A nanobody against the growth inhibitor PemK

The starting design is a nanobody that sits against the growth inhibitor PemK from Pseudoroseomonas rhizosphaerae, mainly through its CDR3 loop. All structures and outcomes here are computed, and none has been checked by experiment. Residues are numbered sequentially along each chain, not by an antibody scheme.

Target sequence: MFRYDYLWAREEASGNRRGLKQRPSCVILALGAGQAVYLAISHEPPREGQVAVEIPPEVRTIAGLDGARQWVVVSEFNFDRHGPRLVAIPGRRGQKRYGTLPPSFFEEVKSAFLAQRKAGTQKKVDRTKDAA

Starting nanobody: QVQLQESGGGLVQAGGSLRVSCAASGRTISTFSMAWFRQAPGKEREFLAAMNSDGRTEYGDSVRGRFTISRDYAKNSVDLQLDGLRPEDTAVYYCAATHVTVGLDNEEFYYYWGQGTQVTVSS

In CDR3, His99 and Thr101 form backbone hydrogen bonds with a PemK strand at Glu54 and Ala52, and Val102 lies against PemK Val51. The loop then meets a PemK helix running through Glu107, Glu108, Ser111, Ala115, Gln116 and Lys118. In CDR1, Arg27 pairs with PemK Glu58 and Thr31 rests on PemK Pro56, while Asp54 in CDR2 pairs with PemK Arg69. Each candidate carries one nanobody substitution and is compared with the baseline, the best design so far.

The substitution p.His99Arg, in CDR3, is predicted to improve binding. Histidine hydrogen-bonds to PemK Glu108 and touches Pro56 and Phe105. Arginine gives up Phe105 but keeps Pro56 and the backbone bond to Glu54, and it forms a salt bridge with PemK Glu108. A full positive charge probably suits this carboxylate better than a largely neutral ring does. The candidate becomes the baseline.

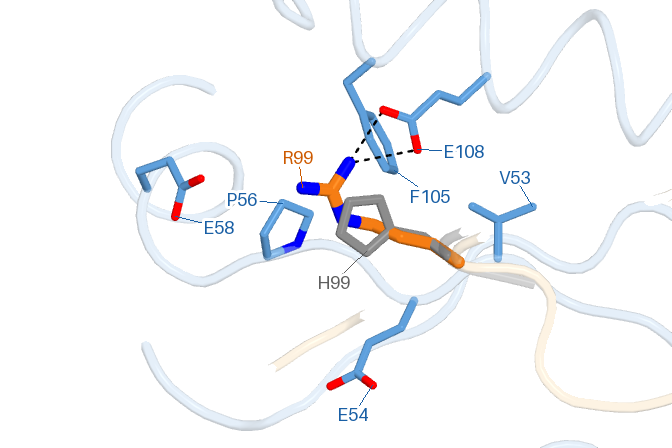
Close-up of p.His99Arg with PemK Glu54, Pro56, Phe105 and Glu108, showing the old side chain in gray, the new one in orange and target residues in blue. Here and below, any dashes link polar atoms that lie close in one sampled model; a bond that most other predictions lack is treated as absent in the text.

With p.Thr101Leu, also in CDR3, predicted affinity decreases. Threonine makes two kinds of hydrogen bond to the backbone of PemK Ala52, one through its own main chain and one presumably through its hydroxyl. Leucine makes neither and leans on PemK Pro46 and Trp71 instead, while nanobody Val102 leaves PemK Val51. The new hydrophobic contacts apparently cannot repay the lost strand pairing, and threonine stays.

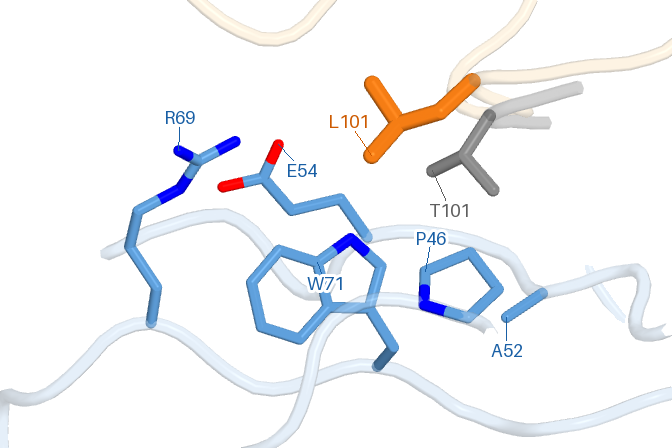
Close-up of p.Thr101Leu with PemK Pro46, Ala52 and Trp71.

In CDR1, p.Phe32Ile is computed to be strongly unfavorable. Neither side chain holds a lasting contact with the target, but nearby nanobody residues lose theirs: Thr31 with PemK Pro56, Asp54 with PemK Arg69, and Arg27 its close fit against PemK Glu58. The phenyl ring may support the loops in a way that a smaller, branched side chain cannot.

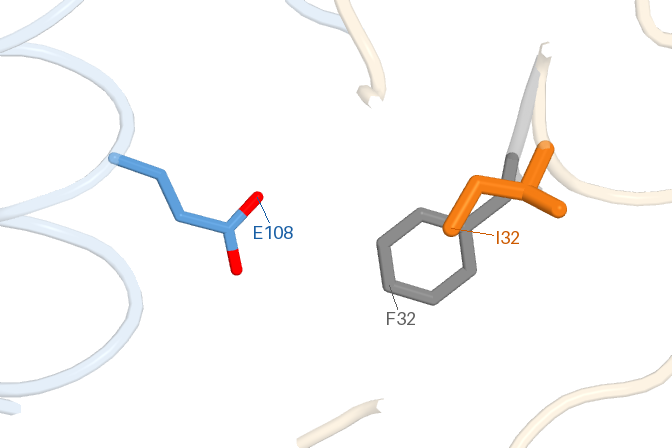
Close-up of p.Phe32Ile with PemK Glu108.

The CDR3 candidate p.Arg99Pro scores far below the baseline. No reliable bound arrangement emerges, so its contacts cannot be read. Proline has neither a charge for PemK Glu108 nor a backbone amide hydrogen, and its ring restricts the main chain where arginine pairs with PemK Glu54. Any of these could contribute.

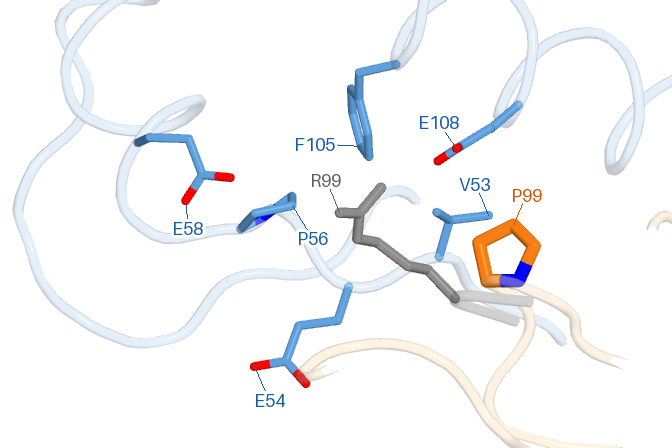
Close-up of p.Arg99Pro with PemK Glu54, Pro56 and Glu108.

Toward the end of CDR3, p.Tyr112Lys is predicted to be harmful. Tyrosine lies against PemK Glu108 and hydrogen-bonds to it, whereas lysine, despite its complementary charge, settles on no partner. Nanobody Tyr111 picks up a hydrogen bond to that glutamate but loses its hold on PemK Glu107 and Ser111. A rigid ring seems to serve here better than a flexible cation, and tyrosine is kept.

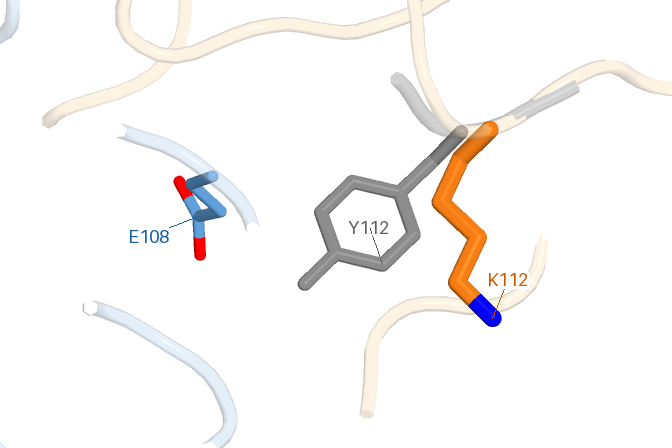
Close-up of p.Tyr112Lys with PemK Glu108.

Predicted affinity decreases sharply with p.Phe32Lys in CDR1. The lysine places a positive charge near PemK Arg69, and the nanobody again loses the Thr31 contact with PemK Pro56 and the Asp54 salt bridge with Arg69. Repulsion may add to the cost, but since uncharged isoleucine also fares badly, loss of the ring is the likelier common cause.

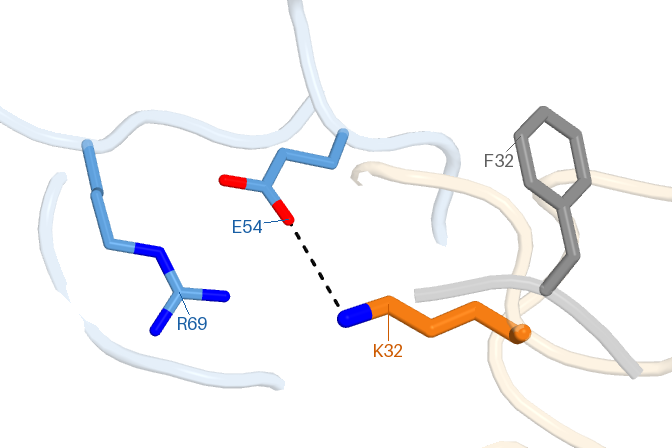
Close-up of p.Phe32Lys with PemK Glu54 and Arg69, the old binder laid onto the new pose.

The CDR3 substitution p.Phe109Tyr is predicted to be helpful. Phenylalanine fits against PemK Val51, Ala115 and Gln116, between the strand region and the helix. Tyrosine preserves the nonpolar contacts with Val51 and Ala115 and hydrogen-bonds to Gln116, probably through its added hydroxyl. This appears to outweigh small losses at nanobody Gln1 and Arg27, and Tyr109 joins Arg99 in the baseline.

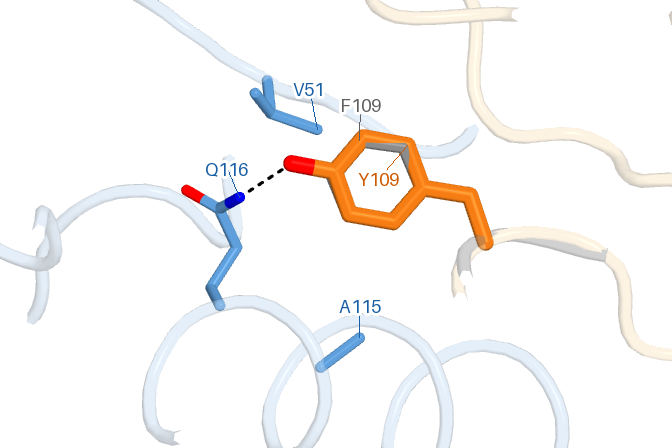
Close-up of p.Phe109Tyr with PemK Val51, Ala115 and Gln116.

In the same loop, p.Arg99Tyr is predicted to impair binding severely. Tyrosine keeps the backbone bond to PemK Glu54 and touches Pro56, Phe105 and Glu108, much as the original histidine does, but it cannot form the salt bridge. The result suggests that pairing with the glutamate matters more than covering additional surface.

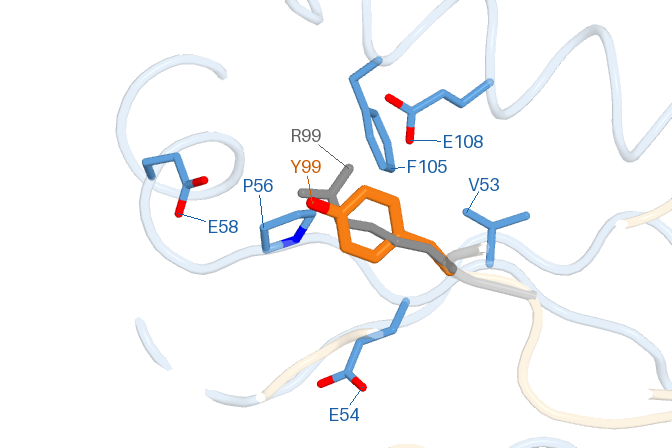
Close-up of p.Arg99Tyr with PemK Glu54, Pro56, Phe105 and Glu108.

The candidate p.Arg99Asn is computed to be highly unfavorable, and the model cannot place it on the target with confidence. Asparagine is neutral and probably too short to reach PemK Glu108 as arginine does. Unlike proline it has an ordinary backbone, so main-chain geometry alone is unlikely to explain the sensitivity of this position. Arg99 remains.

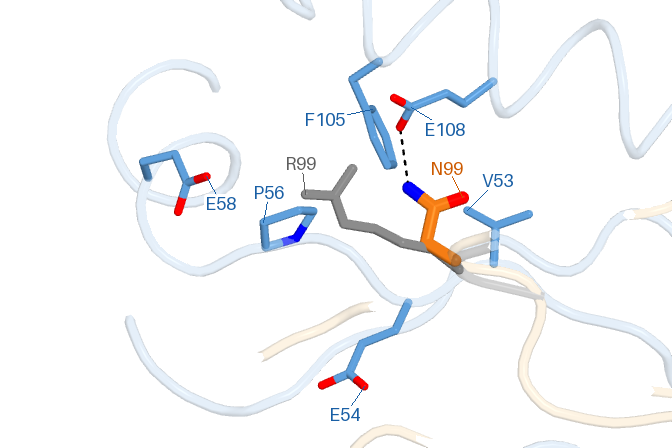
Close-up of p.Arg99Asn with PemK Glu54, Pro56 and Glu108.

Further along CDR3, p.Tyr111Phe is predicted to be harmless, with no clear gain either. Both rings rest on the helix at PemK Glu107, Glu108 and Ser111, which suggests that the hydroxyl contributes little. The baseline keeps its tyrosine.

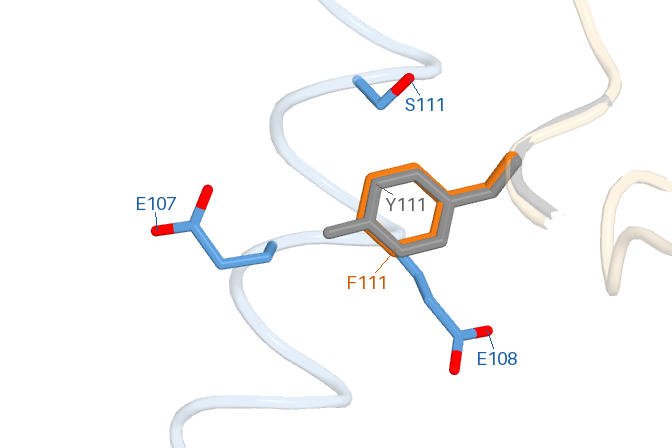
Close-up of p.Tyr111Phe with PemK Glu107, Glu108 and Ser111.

The CDR3 candidate p.Val102Trp scores about level with the baseline. In place of valine's contact with PemK Val51, tryptophan spreads over the loop at PemK Pro46, Arg47 and Glu48 and hydrogen-bonds to its backbone. The contacts do not explain why this larger footprint brings no benefit, and the substitution is not adopted.

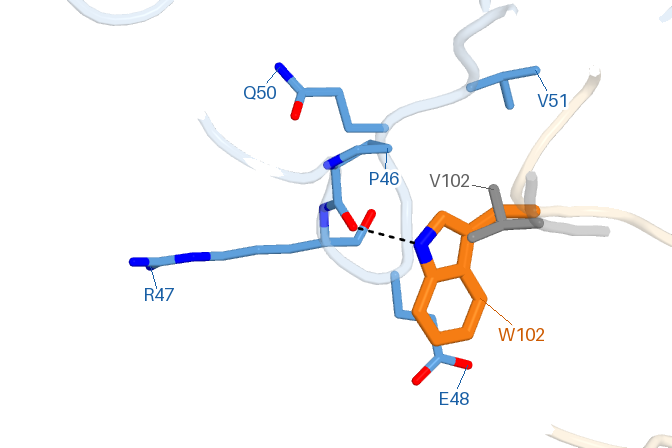
Close-up of p.Val102Trp with PemK Pro46, Arg47, Glu48 and Val51.

With p.Tyr109Val in CDR3, predicted affinity decreases steeply. Tyrosine's contacts with PemK Val51 and Ala115 disappear along with its hydrogen bond to Gln116, and valine finds nothing stable in their place. Hydrophobicity alone is apparently not enough, as the site seems to need the reach of an aromatic ring.

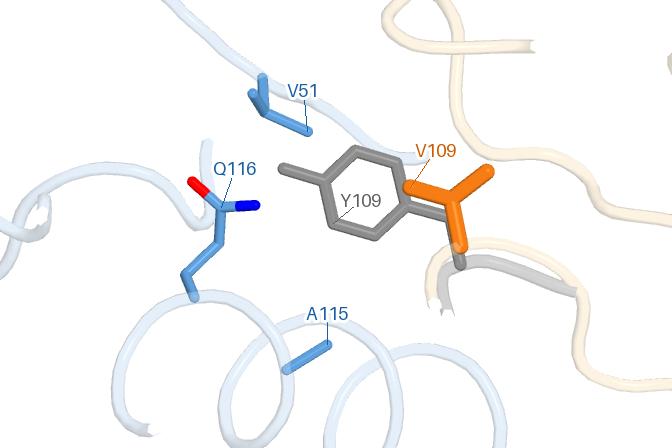
Close-up of p.Tyr109Val with PemK Val51, Ala115 and Gln116.

Made on the baseline that now includes Tyr109, p.Phe32Ile is predicted to be very harmful. Here the CDR1 phenylalanine only grazes PemK Glu108, isoleucine has no persistent partner, and nanobody Thr31 loses a contact with PemK Glu54. Such modest changes hardly account for the penalty, which again points to a role in shaping the loop. Phe32 is retained.

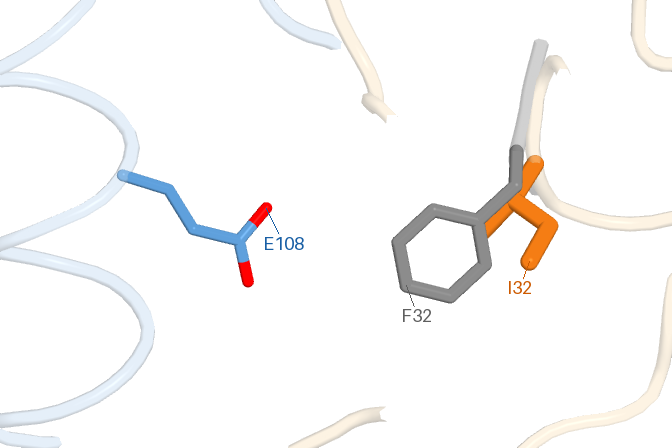
Close-up of p.Phe32Ile in the Tyr109 background, with PemK Glu108.

In CDR3, p.Val102Ala leaves predicted affinity essentially unchanged. Alanine only brushes PemK Gln50 and Val51. Nanobody Tyr109 loses its contact with Val51, while nanobody Thr101 gains contacts with PemK Pro46 and Ala52. With alanine, valine and tryptophan faring alike, side-chain size seems to matter little here, and valine stays.

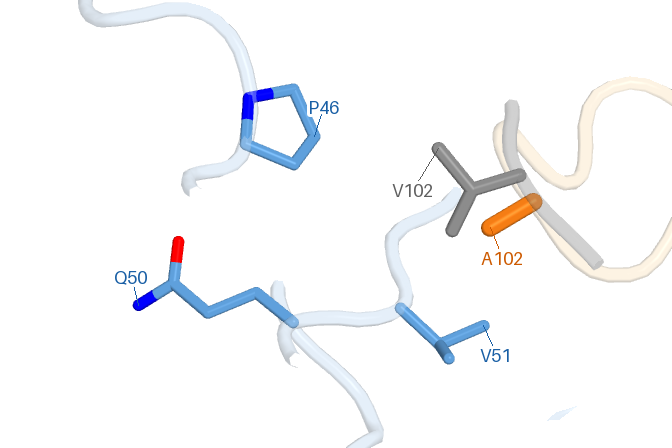
Close-up of p.Val102Ala with PemK Pro46, Gln50 and Val51.

The substitution p.Glu108Ile, in the nanobody's CDR3, scores well below the baseline, by a wide margin. This glutamate lies along PemK Lys118 at the end of the helix and forms a salt bridge with it. Isoleucine has no charge to offer and stays out of regular contact with the target. The ion pair is probably an important anchor, and the glutamate is kept.

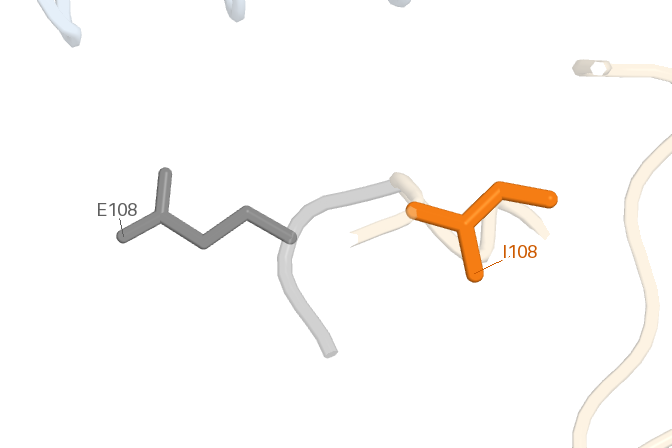
Close-up of p.Glu108Ile, with the old binder laid onto the new pose and no target residue near enough to be drawn.

In CDR2, p.Ser53Arg is computed to be favorable. Serine hydrogen-bonds to PemK Glu54, whereas arginine lies against that side chain and forms a salt bridge with it. The new charge also comes close to PemK Arg69, and nanobody Thr31 loses its contact with Glu54, but the ion pair seems to outweigh both costs. This candidate becomes the baseline.

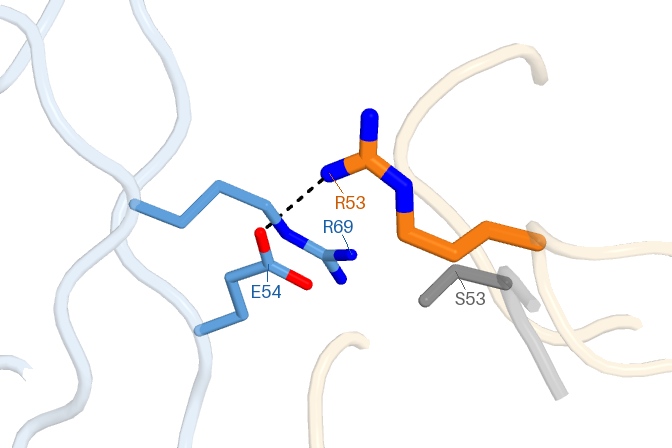
Close-up of p.Ser53Arg with PemK Glu54 and Arg69.

Reversing that charge with p.Arg53Glu is predicted to impair binding. Glutamate forms a salt bridge with PemK Arg69 but now sits near the like charge of PemK Glu54. Each residue thus meets one attraction and one repulsion, and the preference for arginine suggests that Glu54 is the more influential neighbor. Arg53 stays.

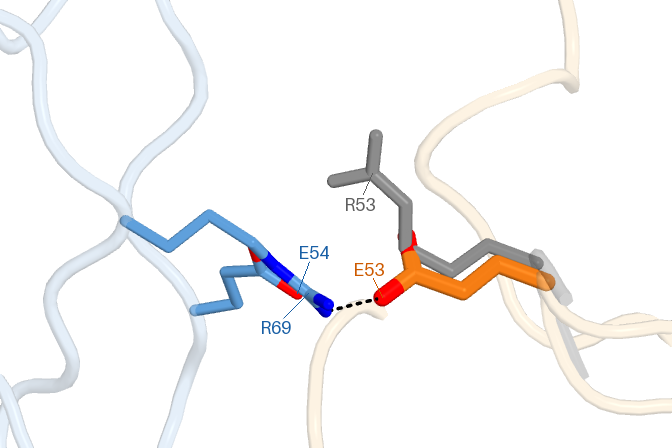
Close-up of p.Arg53Glu with PemK Glu54 and Arg69.

The best design overall is p.Ser53Arg/p.His99Arg/p.Phe109Tyr. It scores far above the starting nanobody in predicted binding, and its interface is modeled with confidence.

Final nanobody: QVQLQESGGGLVQAGGSLRVSCAASGRTISTFSMAWFRQAPGKEREFLAAMNRDGRTEYGDSVRGRFTISRDYAKNSVDLQLDGLRPEDTAVYYCAATRVTVGLDNEEYYYYWGQGTQVTVSS

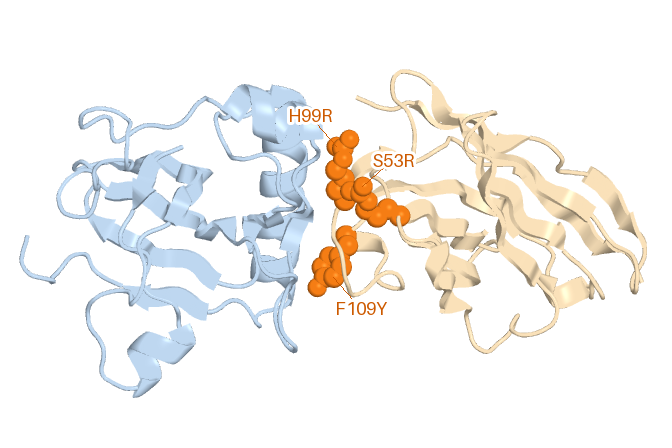
The whole final complex, with PemK in pale blue, the nanobody in pale orange and the side chains that differ from the start as orange spheres.

On this face of PemK, the predictions favor a binder that pairs with the strand at Ala52 and Glu54 and matches the charges around it. They favor nanobody arginines at 99 and 53, facing PemK Glu108 and Glu54 respectively, and a nanobody glutamate at 108, facing PemK Lys118. Threonine suits nanobody position 101, where it bonds to the strand's backbone. Aromatic rings suit the helix: tyrosine at nanobody 109 to span PemK Val51 and Ala115 and bond to Gln116, tyrosine at 112 against PemK Glu108, and either tyrosine or phenylalanine at 111. Nanobody Phe32 is best kept despite its scant direct contact, while position 102 tolerates both small and large side chains. The predictions argue against neutral residues at nanobody 99 or 108, an acid at 53, leucine at 101, and aliphatic or lysine side chains in place of the rings at 32, 109 and 112.